User: The target is an acetyltransferase family protein from Pediococcus claussenii.

Target sequence: MEKQTILAEKQIIKTKRLLLRPVRLDDAKDMYEYTSNPDVVRYTTMTTATSVKQTYDGIAEFFIANPVGKWGIESLAEERLIGTIDLRLDSNNNAAEIGYALNEKFWGNGFMPEAASVVLKLGFEELKLHRIYAVHDIDNPNSGRVMKKIGMQKEGVLREAAYIKNRYINHCVHSILSTEYFGKNV

Starting nanobody, numbered sequentially: QVQLVESGGGLVQPGGSLRLSCAASGSTFGIYLMGWYRQAPGEQRESVASMTSDGRTNYADSVKGRFTISRDNAKNTVALQMNSLKPEDTAVYYCHAIYSFLGFSRDYWGQGTQVTVSS

All structures and binding effects here come from computation, not experiment.

Step one makes two swaps in the binder: F to N at position 101 and R to Y at position 106. What happens?

Model: Predicted binding is greatly reduced, so the starting design remains the template. In its CDR3, F101 nestles among the target's M31, M46, F62 and F63, while R106 forms a salt bridge with the target's E61. The variant cannot be placed reliably, but small, polar N seems ill suited to that hydrophobic pocket.

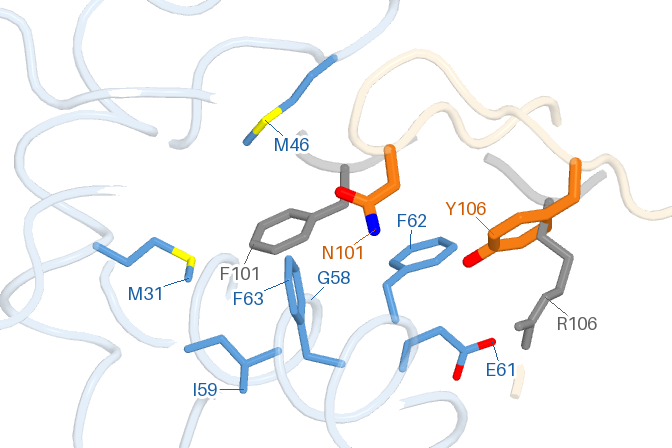
F to N at 101 and R to Y at 106, overlaid on the template's pose near target M46, E61 and F62, with old side chains gray, new ones orange and target residues blue. Throughout, dashed lines are the polar contacts of just the one model drawn; only those that persist from model to model count as bonds in the text.

User: What about F to Y at position 29 and Y to R at position 32?

Model: Predicted binding is improved, and this becomes the template. Neither CDR1 position had a steady contact before. Now Y29 rests against the target's T47 and Q54, and R32 against its T45. Either could explain the gain, which comes despite binder Y99 losing contact with target G58 and E61.

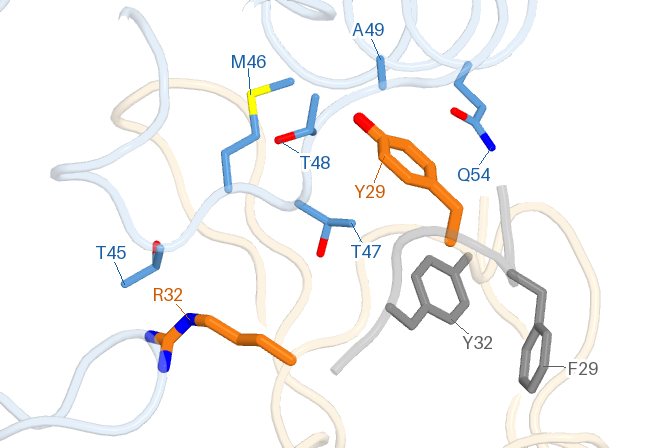
F to Y at 29 and Y to R at 32, near target T45, T47 and Q54.

User: And S to D at position 100, with Y to M at position 108?

Model: The pair is predicted to bind worse. D100 keeps serine's hydrogen bond to target T45, but M108 cannot replace tyrosine's bond to target E61. That loss, or the added negative charge, may be responsible.

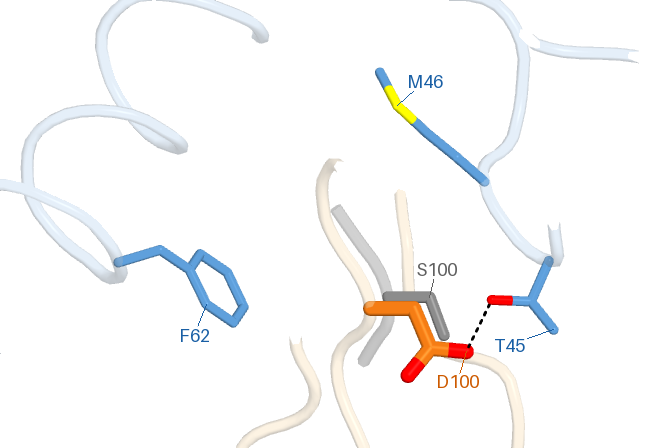
S to D at 100, beside target T45 and M46.

User: How do R to N at position 32 and F to Y at position 101 fare?

Model: They come out far behind in the prediction, with no dependable pose. The template's R32 touches target T45, and its F101 fills the hydrophobic pocket. Burying a hydroxyl there could be costly, though either swap may contribute.

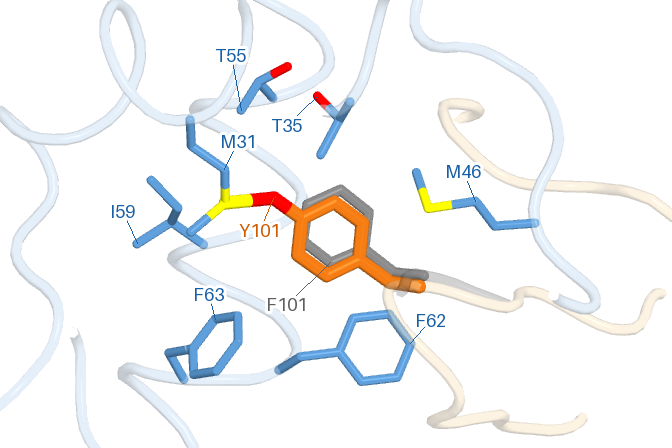
F to Y at 101, among target M31, M46 and F63.

User: What of F to L at position 104 and S to A at position 105?

Model: This is computed to be unfavorable. F104 lies against the target's F62, F63, K70 and D86. Leucine loses F63 and D86 while reaching R88, and binder G103 loses its backbone hydrogen bond to R88. Position 105 only grazes the target either way, so the missing ring is the likelier cause.

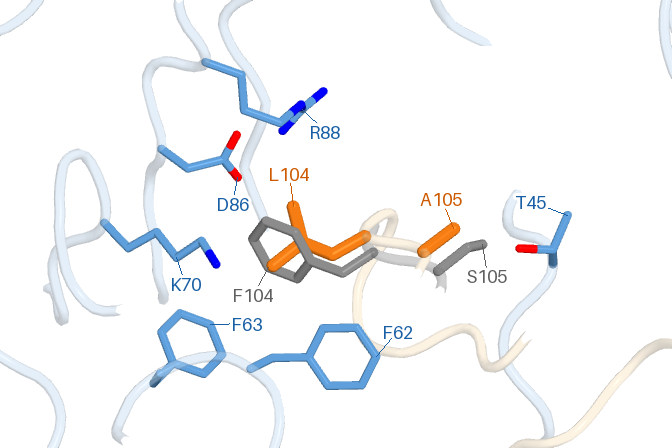
F to L at 104 and S to A at 105, near target F62, F63 and R88.

User: Suppose we swap Y to H at position 29 and R to D at position 106?

Model: Predicted binding is sharply reduced. No trustworthy pose emerges, so any explanation is tentative. Histidine may cover target T47 and Q54 less well, and D106 would put a negative charge beside target E61, arginine's former partner.

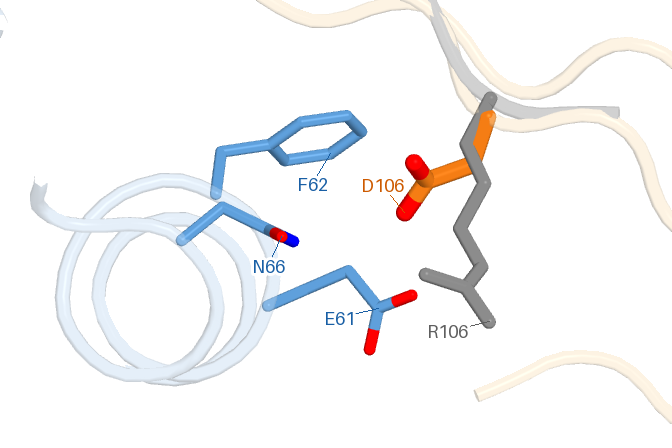
R to D at 106, overlaid on the template's pose near target E61 and F62.

User: And G to D at position 103, with R to N at position 106?

Model: Predicted binding is essentially unchanged, and the template stays. D103 trades the backbone bond to target R88 for contact with T44. N106 keeps target F62 but loses the E61 salt bridge, which therefore looks dispensable, at least in this combination.

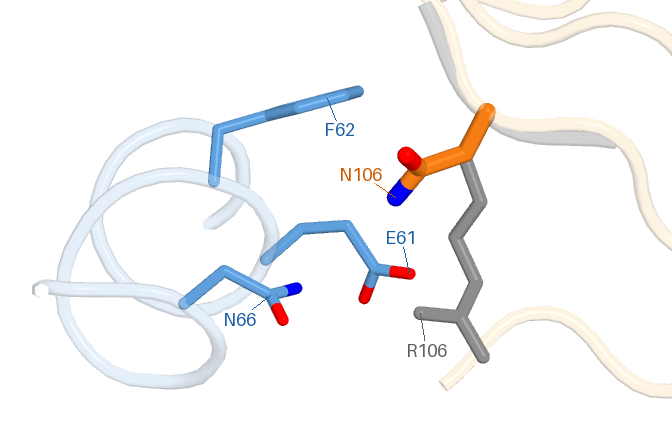
R to N at 106, near target E61 and F62.

User: Next, Y to N at position 29 and L to Y at position 102?

Model: This variant is predicted to bind much worse, and its placement is uncertain. L102 normally tucks against the target's M31, T35, M46 and F63, where tyrosine may be too bulky. Position 29 also gives up its ring, so the causes cannot be separated.

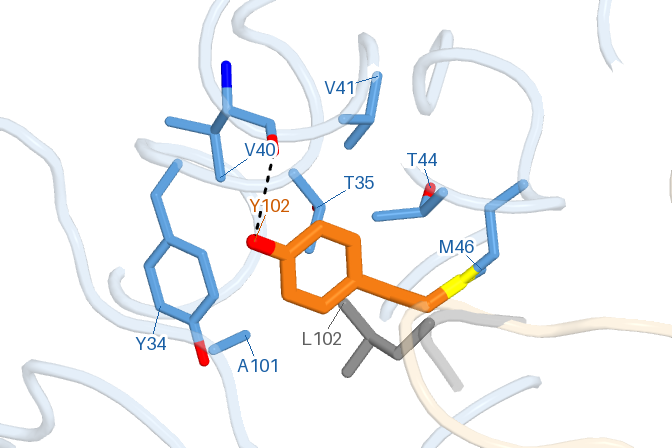
L to Y at 102, near target Y34, T35 and M46.

User: What about G to A at position 103 and S to N at position 105?

Model: The prediction is about level, so neither is kept. A103 loses the hydrogen bond to target R88, and N105, like serine, only brushes target T45 and F62. Both positions seem tolerant.

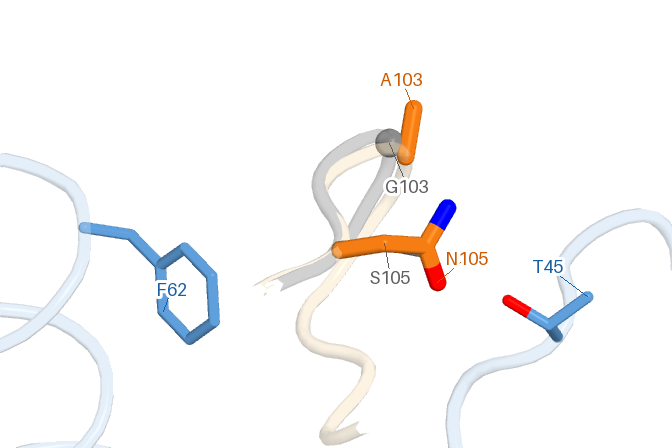
G to A at 103 and S to N at 105, near target T45 and F62.

User: How about R to Y at position 32 with F to Y at position 101?

Model: The combination is computed to be highly unfavorable, with no reliable pose. Y32 with F101 gave a defined interface in the starting design, so suspicion falls on placing a hydroxyl among the target's methionines and phenylalanines.

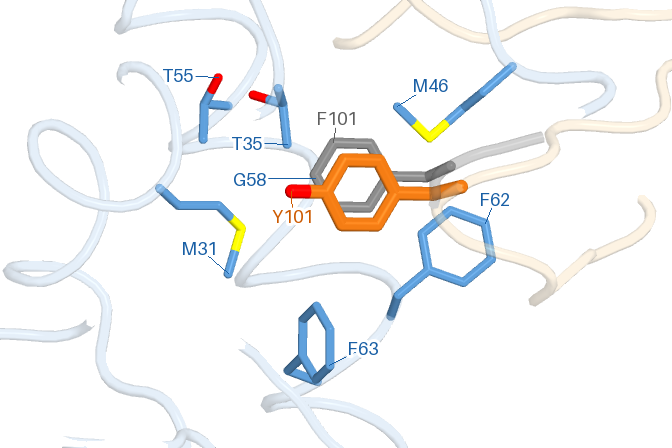
F to Y at 101, among target M31, M46 and F62.

User: And Y to S at position 29, with R to V at position 56?

Model: They fall far behind in the prediction. S29 keeps target Q54 but loses T47. In CDR2, V56 retains arginine's contact with target Y163 and adds N166. The lost ring at 29 is a plausible cause, though valine may contribute.

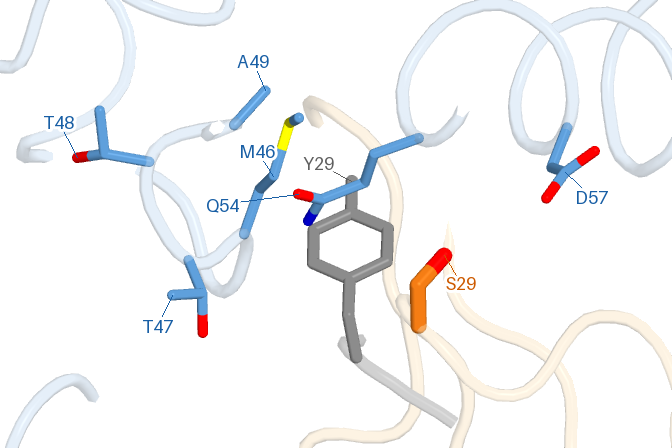
Y to S at 29, near target T47 and Q54.

User: What do R to Y at position 32 and S to T at position 100 do?

Model: They leave predicted binding about the same, and the template stands. Y32 still touches target T45 and adds a hydrogen bond to the backbone of target Y163, while T100 preserves serine's bond to T45. The extra bond brings no evident gain.

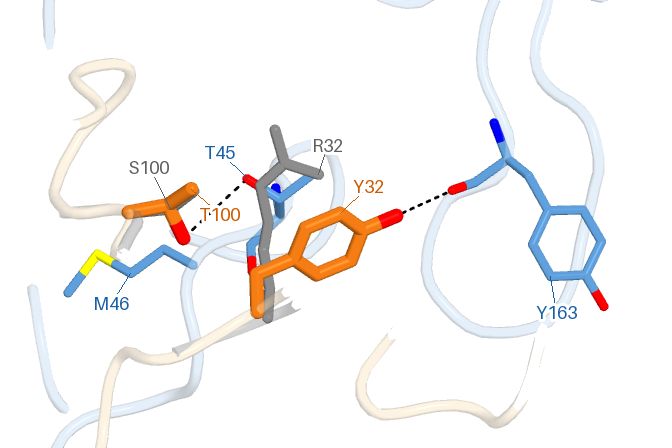
R to Y at 32 and S to T at 100, near target T45 and Y163.

User: And R to Y at position 32, with Y to K at position 99?

Model: This is predicted to bind better and becomes the template. Y99 touched only target F62, whereas K99 keeps that contact and forms a salt bridge with target E61. Binder Y29 also gains a hydrogen bond to the target's T47 backbone. Y32 touches T45 as arginine did, so lysine's charge pairing is the likelier source, though it is not isolated.

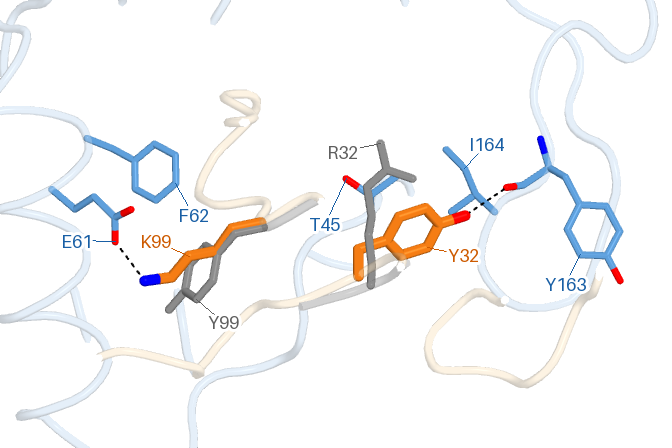
R to Y at 32 and Y to K at 99, near target T45, E61 and F62.

User: What about F to Y at position 101 and L to M at position 102?

Model: Predicted binding is heavily reduced. Y101 loses the target's T35 and T55, and M102 loses its M31, Y34 and T35. The loop appears to fill the pocket less fully, and new contacts between binder S27 and target D57 do not compensate.

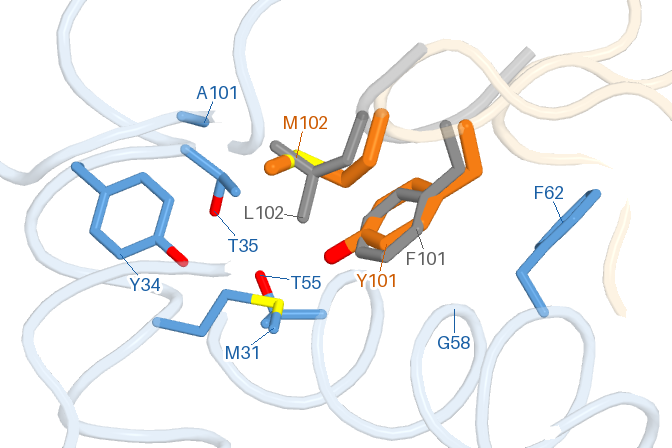
F to Y at 101 and L to M at 102, near target M31, Y34 and T35.

User: And S to N at position 27, with Y to S at position 29?

Model: These come out behind in the prediction. N27 sits more closely against target D57, but S29 keeps only Q54, losing the target's A49 and T47, backbone bond included. Serine is probably too short to span that patch.

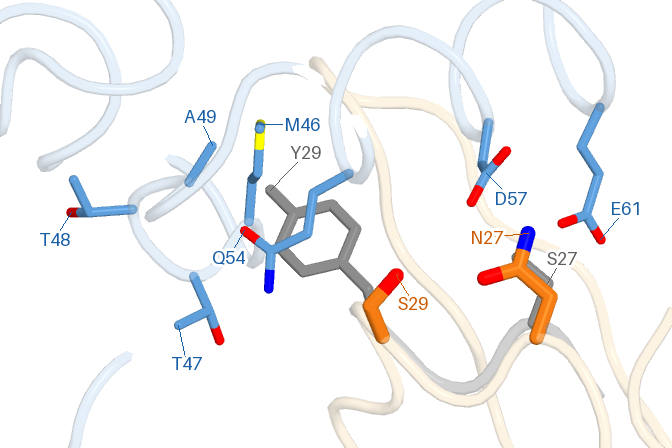
S to N at 27 and Y to S at 29, near target T47, Q54 and D57.

User: How do R to L at position 56 and S to Y at position 100 compare?

Model: Predicted binding holds roughly steady, so the template is retained. L56 keeps target Y163 but drops arginine's hydrogen bond to Y168. Y100 touches target T45 without bonding to it. Neither bond appears essential.

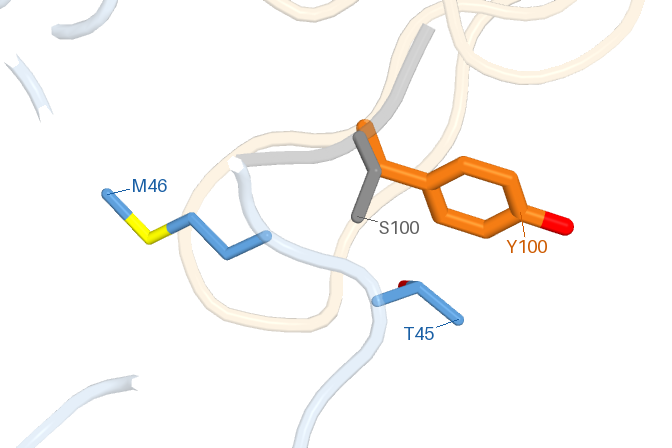
S to Y at 100, beside target T45 and M46.

User: What about R to H at position 56 and S to T at position 100?

Model: The pair is computed to be favorable and becomes the template. H56 loses target Y168 but stays against Y163, a reasonable partner for its ring. T100 keeps serine's bond to target T45 and adds one to that residue's backbone. Threonine gave no gain in step twelve's pairing, so neither swap can take sole credit.

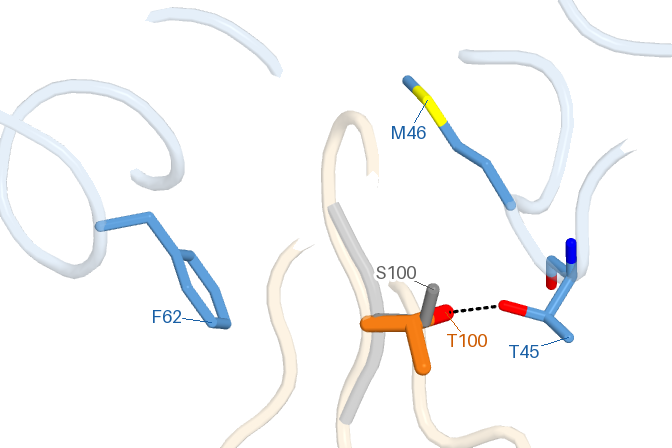
S to T at 100, near target T45, M46 and F62.

User: And D to E at position 54, with F to Y at position 101?

Model: Predicted binding is reduced. In CDR2, the longer E54 extends aspartate's backbone bonding from target K165 to N166 as well. However, Y101 again loses target T35 and T55, while binder T100 loses its bond to the T45 backbone and L102 leaves target Y34. The disturbed pocket probably outweighs the added bond.

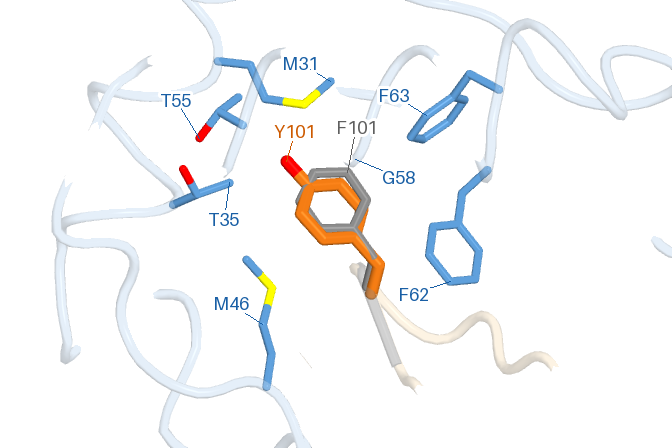
F to Y at 101, among target T35, T55 and F63.

User: Which design is best overall?

Model: The template from step seventeen, which is predicted to bind far better than the start and has a confidently modelled interface. It carries Y29, H56, K99 and T100, with position 32 back to tyrosine.

Final sequence: QVQLVESGGGLVQPGGSLRLSCAASGSTYGIYLMGWYRQAPGEQRESVASMTSDGHTNYADSVKGRFTISRDNAKNTVALQMNSLKPEDTAVYYCHAIKTFLGFSRDYWGQGTQVTVSS

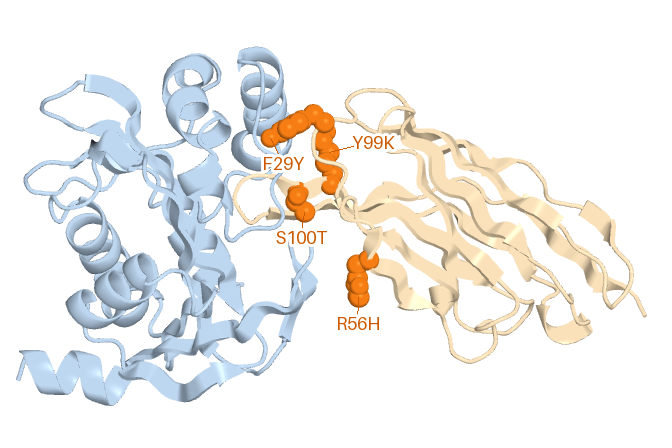
The final complex, with the target pale blue, the binder pale orange and side chains that differ from the start as orange spheres.

User: What does this target want from a binder?

Model: The predictions favor a hydrophobic CDR3 tip: F101 and L102 in the pocket lined by the target's M31, T35, M46 and F63, with aromatic F104 alongside. Around it, they favor Y29 across target T47 and Q54, and positive K99 near target E61, which binder R106 and Y108 also engage. T100 bonding to target T45 and H56 against target Y163 are favored as a pair, while binder positions 103 and 105 seem permissive.

They argue against polar groups at 101, even tyrosine's hydroxyl, and against replacing L102, shrinking 29 or 104, or placing an acid at 106. Because every swap came with a partner, these preferences are inferences, strongest at 101 and 29, where the pattern repeats.